Mutations in a nanobody designed against a Xenorhabdus Thoeris anti-defense 2-like protein

The target is a Thoeris anti-defense 2-like domain-containing protein from Xenorhabdus, possibly a single domain of it: MSEINKPEKTSANQNCFINPDQYKNHDVVAPVGSYPWAIIQLYLGNLMYRNDWDYPNEYIGLVPESGEGDNLPYVIKKRIHNNFEQWQPAQEDMMACDWVMY

The starting binder is a nanobody, numbered sequentially along its chain: QVQLQESGGGLVQPGGSLRLSCAASGLTGSILLMSWYRQAPGKERELVATTVVRTGETQYADSVKGRFTISRDNAKNTVSLQMNSLKPEDTAVYYCNLIPKGYPGAYDYWGQGTQVTVSS

Computed backbone of the complex, before any changes:
């Protein structure tokens, strides 16, 4: 029974998306291997994987979504061999401590 | 303007060898991952070999283990694929793939492909 909260975020001149440049000159304060640490490394341009994934052919990376004009959002995509598609973390990914950087 | 140029393809008899090269130009940063893929007519593209630049680790598709060797020349931003004991099943267009450390993200770059044909 959830009330469906319709996303009312319609046109705004300034969409709120992550800006990876914000992370360039900041100290990272998160345990190595944790999900917060892994996400920061993605924003810094690195590829990340869980220790039990099929390394080195299964990983996530941050990429711009293609096709849209000046407001191109960044998305996280996951590579599994030949497939490279948008990815969202499962609960277990967010709670994991076995994230590894390439 | 990263550009990848493959070379070294051709026609060879079964049991022969070829060496593919991929030269990268236009890079402005470090490289994370370099790979070779191949696509035979009517089939999906498949990963052949991968090398992780930071660690030097490599992995190969089962069908090519022991026959193919991926290697990298740091000074020239070049990745190569030594293909020995070639079989007709290895006939395909081979593509170089490179993932640089991208800011703000990790983009795939692809070469144009080079044809390898193994026939008797």
């Amino acid at each position: 029974m959830s009330e469906i909260n319709k996303p009312e975020k319609t046109s705004a001149n300034q969409n709120c998306f992550i800006n990876p440049d914000q992370y360039k000159n900041h100290d990272v304060v998160a345990p190595v291997g944790s999900y917060p640490w892994a996400i920061i490394q993605l924003y810094l341009g690195n590829l990340m994987y869980r220790n039990d994934w099929d390394y080195p052919n299964e990983y996530i990376g941050l990429v711009p979504e293609s096709g849209e004009g000046d407001n191109l959002p960044y998305v996280i995509k996951k590579r599994i061999h030949n497939n490279f598609e948008q990815w969202q973390p499962a609960q277990e990914d967010m709670m994991a401590c076995d994230w590894v950087m390439y | 303007q990263v550009q990848l140029q493959e070379s070294g393809g051709g026609l060879v008899q079964p049991g022969g060898s070829l060496r593919l090269s991929c030269a990268a130009s236009g890079l402005t940063g470090s490289i994370l991952l370099m790979s070779w893929y191949r696509q035979a007519p009517g089939k999906e593209r498949e990963l052949v070999a991968t090398t992780v630049v930071r660690t030097g680790e490599t992995q190969y598709a089962d069908s090519v283990k022991g026959r193919f060797t991926i290697s990298r020349d740091n000074a020239k931003n070049t990745v190569s694929l030594q293909m020995n004991s070639l079989k007709p099943e290895d006939t395909a267009v081979y593509y170089c793939n490179l993932i640089p450390k991208g800011y703000p993200g990790a983009y795939d770059y692809w070469g144009q492909g080079t044809q390898v044909t193994v026939s008797s």

All structures here are computed models, and all binding outcomes are predictions drawn from them, not measurements.

Round 1 changes binder leucine 32 to tyrosine. This CDR1 leucine rests against target Asn46 and Leu47. Carrying the mutation, the binder is predicted to attach less firmly than the starting design, which remains the baseline. The variant has no reliable modelled pose, so its contacts are unknown, but the ring may be too bulky for this site.

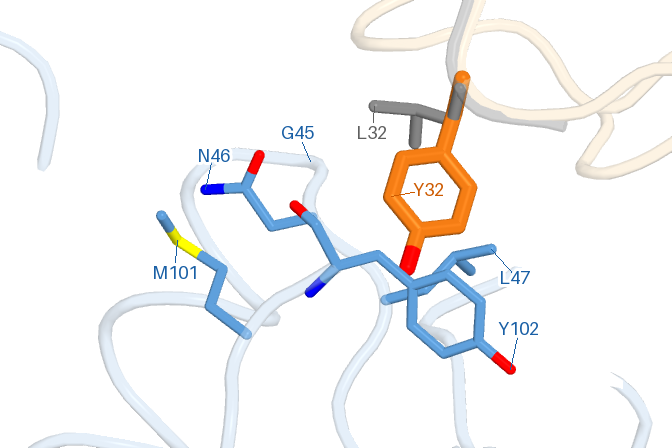
Leucine 32 to tyrosine, overlaid on the baseline pose near target Asn46 and Leu47, with the old side chain gray, the new one orange and target residues blue. Here and below, any dashes link polar atoms that lie close in one sampled model; a bond that most other predictions lack is treated as absent in the text.

Round 2 changes proline 104 to tyrosine in CDR3, where the proline touches target Pro20 and Tyr74. Predicted binding worsens. The model cannot place the variant with confidence, and a large ring may crowd the space between these target residues.

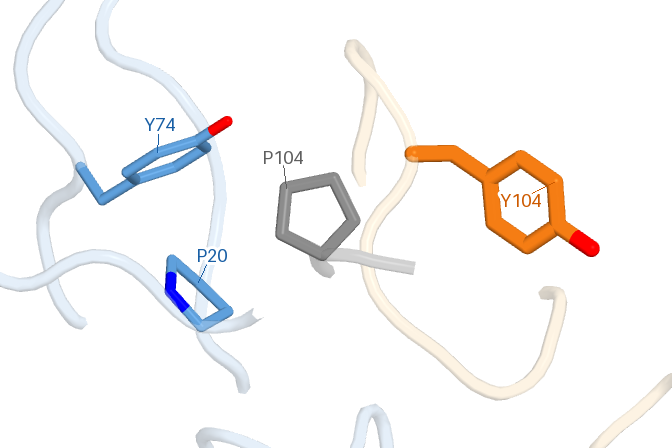
Proline 104 to tyrosine, overlaid on the baseline pose, with target Pro20 and Tyr74.

Round 3 changes leucine 32 to aspartate, again at the contact with target Asn46 and Leu47. Computed affinity decreases relative to the baseline. No dependable pose emerges. A charge is probably a poor partner for target Leu47, and together with round 1 this suggests a preference for a medium-sized nonpolar side chain.

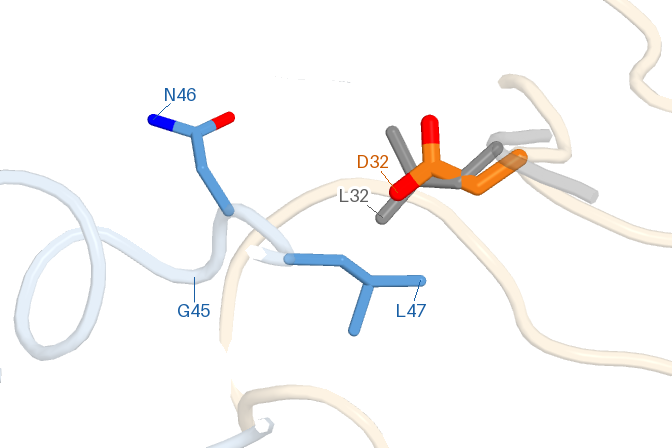
Leucine 32 to aspartate, with target Gly45, Asn46 and Leu47.

Round 4 combines valine 52 to phenylalanine, lysine 101 to asparagine and alanine 106 to valine. In CDR2, Val52 contacts target Pro56 and Tyr102. In CDR3, Lys101 lies against target Gly45, while Ala106 touches target Leu47 and hydrogen-bonds to target Leu62, backbone to backbone. The binder is expected to attach less firmly. Its placement is uncertain, and although added bulk at 52 or 106 could be responsible, the effects cannot be separated.

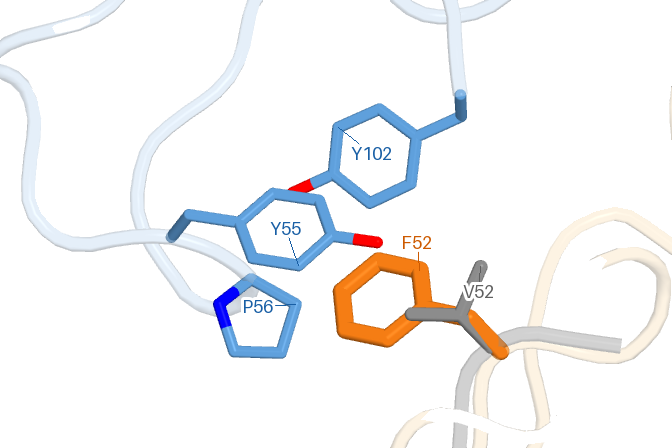
Valine 52 to phenylalanine, overlaid on the baseline pose, with target Tyr55, Pro56 and Tyr102.

Round 5 changes glutamate 57 to phenylalanine in CDR2. The glutamate lies against target Tyr55 and hydrogen-bonds to it. Modelled binding worsens, with no trustworthy pose. Phenylalanine cannot keep that hydrogen bond, and ring contact evidently offers too little in exchange.

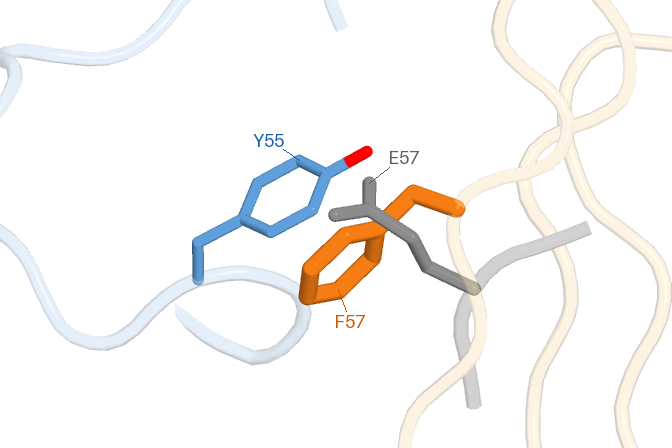
Glutamate 57 to phenylalanine, with target Tyr55.

Round 6 makes three CDR3 mutations: isoleucine 99 to glutamate, glycine 102 to serine and tyrosine 103 to tryptophan. Ile99 contacts target Leu47 and Tyr59, and Gly102 only grazes target Gly45. Tyr103 touches target Pro20, Asp21, Lys24 and Leu44, hydrogen-bonding to the backbone of the first two. Predicted affinity decreases, and the binder's position is unresolved. A charge beside target Leu47 and a larger ring at 103 are both plausible causes.

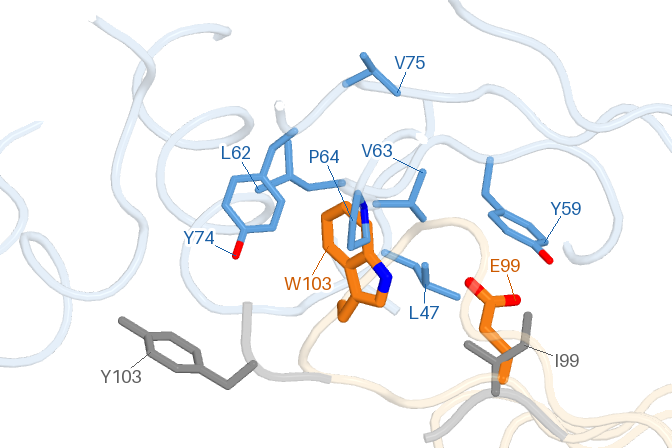
Tyrosine 103 to tryptophan and isoleucine 99 to glutamate, overlaid on the baseline pose, with target residues including Leu47, Tyr59 and Tyr74.

Round 7 combines glutamate 57 to tyrosine, proline 104 to isoleucine and alanine 106 to tyrosine. The original residues meet target Tyr55, target Pro20 and Tyr74, and target Leu47 and Leu62, respectively. With these mutations, the binder is predicted to attach less firmly. It settles into no convincing pose. All three side chains grow, so crowding is possible, but none can be singled out.

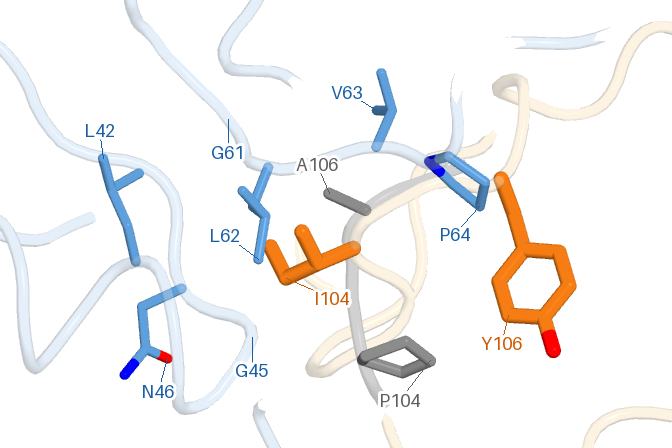
Proline 104 to isoleucine and alanine 106 to tyrosine, overlaid on the baseline pose, with target residues including Gly45, Leu62 and Pro64.

Round 8 changes tyrosine 103 to tryptophan alone, replacing the ring that contacts target Pro20, Asp21, Lys24 and Leu44. Computed binding worsens, again without a reliable pose. The larger indole probably fits poorly here, and this mutation could by itself account for the direction of round 6.

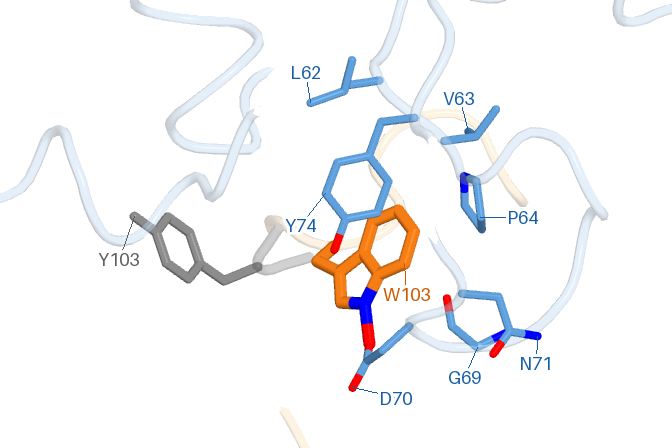
Tyrosine 103 to tryptophan, with target residues including Leu62, Pro64 and Tyr74.

Round 9 combines tyrosine 103 to aspartate, tyrosine 107 to lysine and aspartate 108 to tyrosine, all in CDR3. Tyr103 sits against target Pro20 and its neighbours, Tyr107 brushes target Pro64, and Asp108 forms a salt bridge with target Arg79. Expected affinity decreases relative to the baseline. The modelled complex is uncertain. Losing the salt bridge or placing an acid near target Asp21 could each contribute.

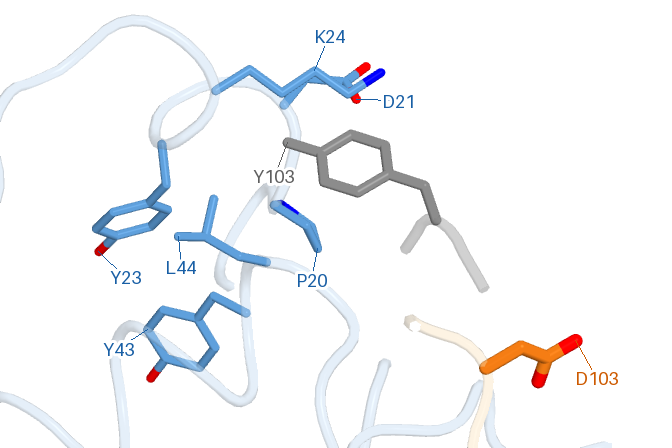
Tyrosine 103 to aspartate, overlaid on the baseline pose, with target Pro20, Asp21, Lys24 and Leu44.

Round 10 changes leucine 33 to tyrosine in CDR1, where the leucine contacts target Tyr59 and Tyr102. Carrying this mutation, the binder is expected to attach less firmly. No clear pose is found. The two target rings may leave room for a leucine but not for another ring.

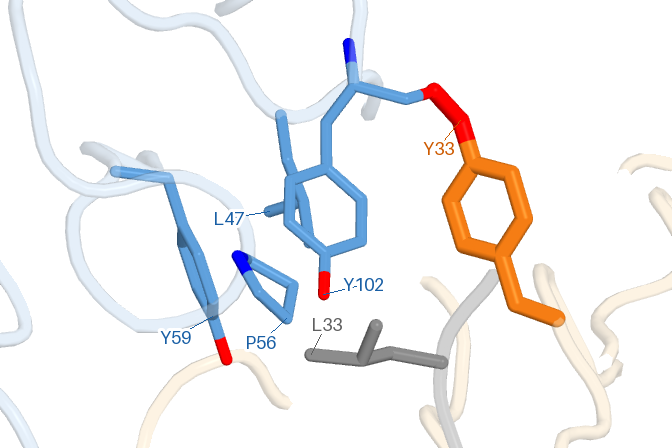
Leucine 33 to tyrosine, with target Leu47, Pro56, Tyr59 and Tyr102.

Round 11 changes glycine 102 to asparagine, at a CDR3 position in faint contact with target Gly45. Predicted binding worsens, and the placement is unreliable. The contacts do not explain this, though the loop may need a backbone shape that glycine adopts most easily.

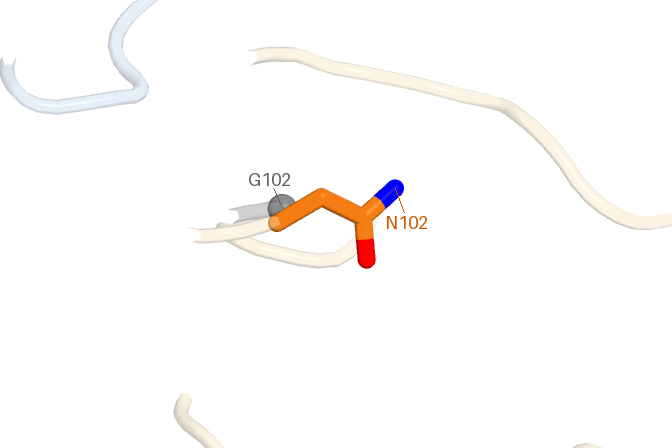
Glycine 102 to asparagine, with no target residue close enough to be drawn.

Round 12 combines threonine 50 to tyrosine, arginine 54 to valine and lysine 101 to glutamine. In CDR2, Thr50 touches target Pro56 and hydrogen-bonds to target Asn57, while Arg54 lies along target Tyr102 and hydrogen-bonds to its backbone and that of target Met101. Lys101 contacts target Gly45. Modelled affinity decreases, with no dependable pose. Valine cannot reproduce the arginine's hydrogen bonds, and tyrosine may crowd position 50, but neither effect is isolated.

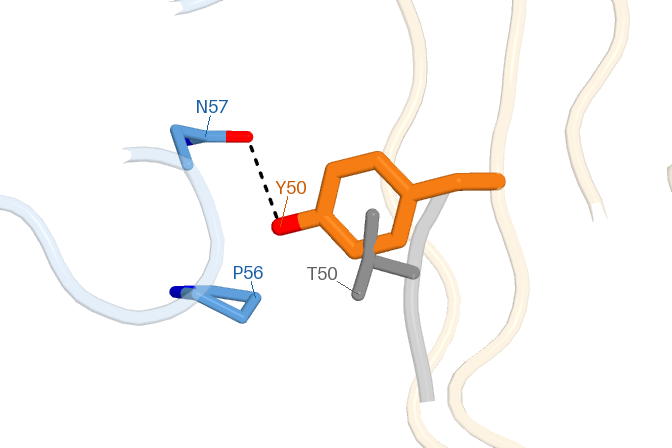
Threonine 50 to tyrosine, with target Pro56 and Asn57.

Round 13 combines isoleucine 99 to glutamine, tyrosine 103 to histidine and proline 104 to asparagine. Ile99 contacts target Leu47 and Tyr59, Tyr103 the patch around target Pro20, and Pro104 target Pro20 and Tyr74. The binder is predicted to attach about as firmly, and the baseline stays unchanged. Gln99 still touches target Leu47 and hydrogen-bonds to target Tyr59. His103 meets target Pro20, Gly45 and Tyr74, while Asn104 makes no lasting contact. Binder Gly102 gains a backbone hydrogen bond with target Gly45. The new interactions appear to offset those lost.

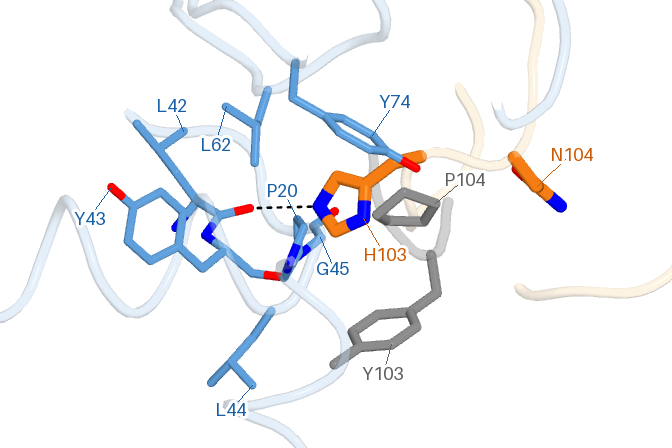
Tyrosine 103 to histidine and proline 104 to asparagine, with target residues including Pro20, Gly45 and Tyr74.

Round 14 changes valine 52 to leucine, at the contact with target Pro56 and Tyr102. Computed binding worsens, and the variant cannot be positioned reliably. Both residues are nonpolar, so size or branching is the likely problem, consistent with the phenylalanine in round 4.

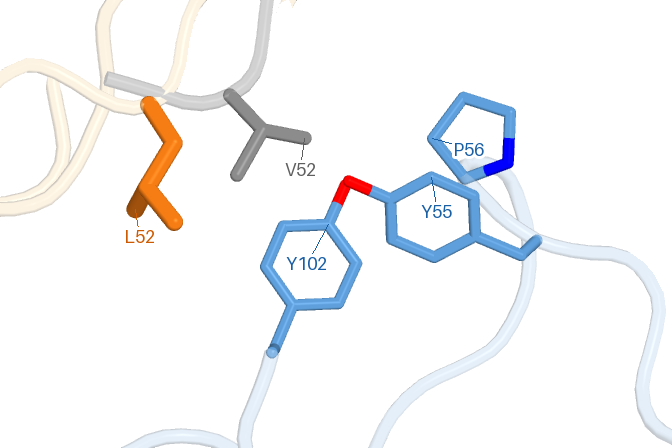
Valine 52 to leucine, with target Tyr55, Pro56 and Tyr102.

Round 15 changes aspartate 108 to glutamate, at the salt bridge with target Arg79. Predicted affinity increases greatly, and this variant becomes the baseline. Glu108 keeps the salt bridge and also contacts target Phe84. Elsewhere, binder framework residue Tyr37 gains a hydrogen bond to the backbone of target His81, binder Lys101 to target Asn46, and the backbone of binder Gly105 to that of target Tyr43. The extra methylene probably lets the charges pair while the binder seats more closely.

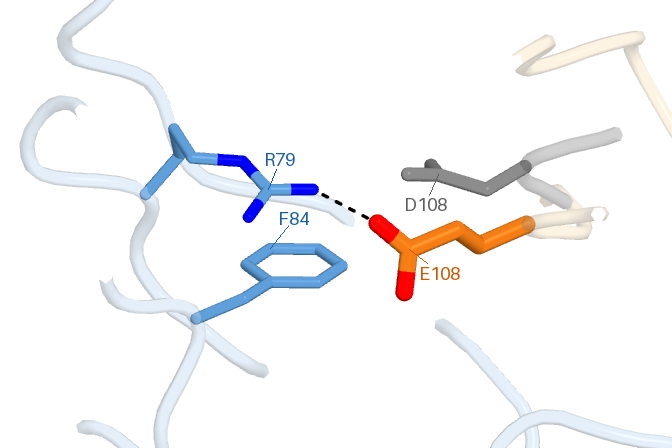
Aspartate 108 to glutamate, with target Arg79 and Phe84.

Round 16 combines glutamate 57 to aspartate, tyrosine 103 to phenylalanine and tyrosine 107 to arginine. In the new baseline, Glu57 touches and hydrogen-bonds to target Tyr55. Tyr103 contacts target Pro20 and hydrogen-bonds to target Asp21, and Tyr107 contacts target Pro64 and hydrogen-bonds to target Tyr74. The binder is expected to attach more firmly, and all three mutations enter the baseline. Asp57 preserves the glutamate's interactions, and binder Thr55 adds a hydrogen bond to target Tyr55. Phe103 retains the Pro20 contact but loses the hydrogen bond. Arg107 keeps the interactions of the tyrosine it replaces, lies along target Tyr74 and forms a salt bridge with target Asp70. That charge pair is a plausible source of the gain, although no variant tests it alone.

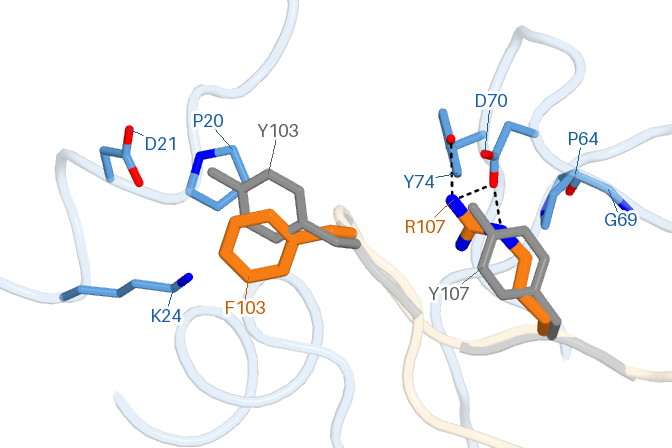
Tyrosine 107 to arginine and tyrosine 103 to phenylalanine, with target residues including Pro20, Pro64, Asp70 and Tyr74.

Round 17 makes three CDR1 mutations: serine 30 to proline, leucine 32 to histidine and leucine 33 to proline. Ser30 has no persistent target contact, Leu32 touches target Asn46 and Leu47, and Leu33 touches target Leu47, Tyr59 and Tyr102. Predicted binding worsens sharply, so the baseline is retained. No credible pose results. The prolines may distort the loop just as both leucine contacts are removed.

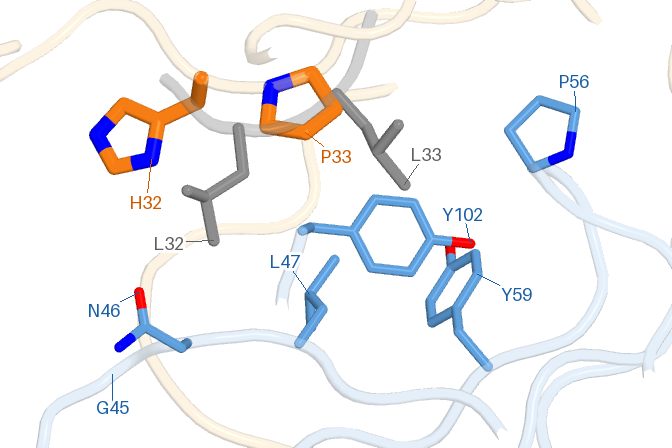
Leucine 33 to proline and leucine 32 to histidine, overlaid on the baseline pose, with target Asn46, Leu47, Tyr59 and Tyr102.

The best design is that of round 16, carrying glutamate 57 to aspartate, tyrosine 103 to phenylalanine, tyrosine 107 to arginine and aspartate 108 to glutamate. Its interface is modelled with confidence, and it is predicted to bind far better than the start.

Its sequence is: QVQLQESGGGLVQPGGSLRLSCAASGLTGSILLMSWYRQAPGKERELVATTVVRTGDTQYADSVKGRFTISRDNAKNTVSLQMNSLKPEDTAVYYCNLIPKGFPGAREYWGQGTQVTVSS

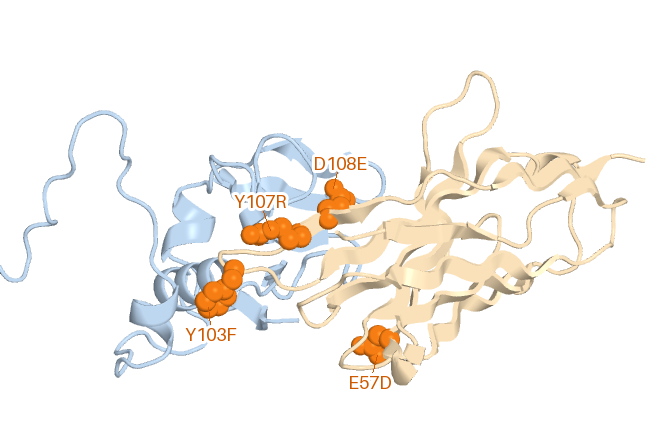
The final complex, with the target pale blue, the binder pale orange and the side chains that differ from the start as orange spheres.

Against this target, the predictions favor charge pairing in CDR3. Glutamate at binder position 108, reaching target Arg79 and Phe84, has the strongest support. Arginine at 107 complements target Asp70 and Tyr74, and aspartate at 57 serves target Tyr55, though both are supported only in combination. Position 103 accepts a single ring against target Pro20 and apparently needs no hydroxyl.

The models also favor keeping compact nonpolar residues: leucines at binder positions 32 and 33 against target Leu47 and, for 33, Tyr59 and Tyr102, and valine at 52 against target Pro56. Around them, binder Thr50, Arg54 and Gln59 hydrogen-bond to the target, as do the backbones of binder Gly105 and Ala106, and glycine remains preferred at 102. The predictions disfavor tyrosine at 32, 33 or 104, aspartate at 32, phenylalanine at 57, tryptophan at 103, and even a modest enlargement at 52.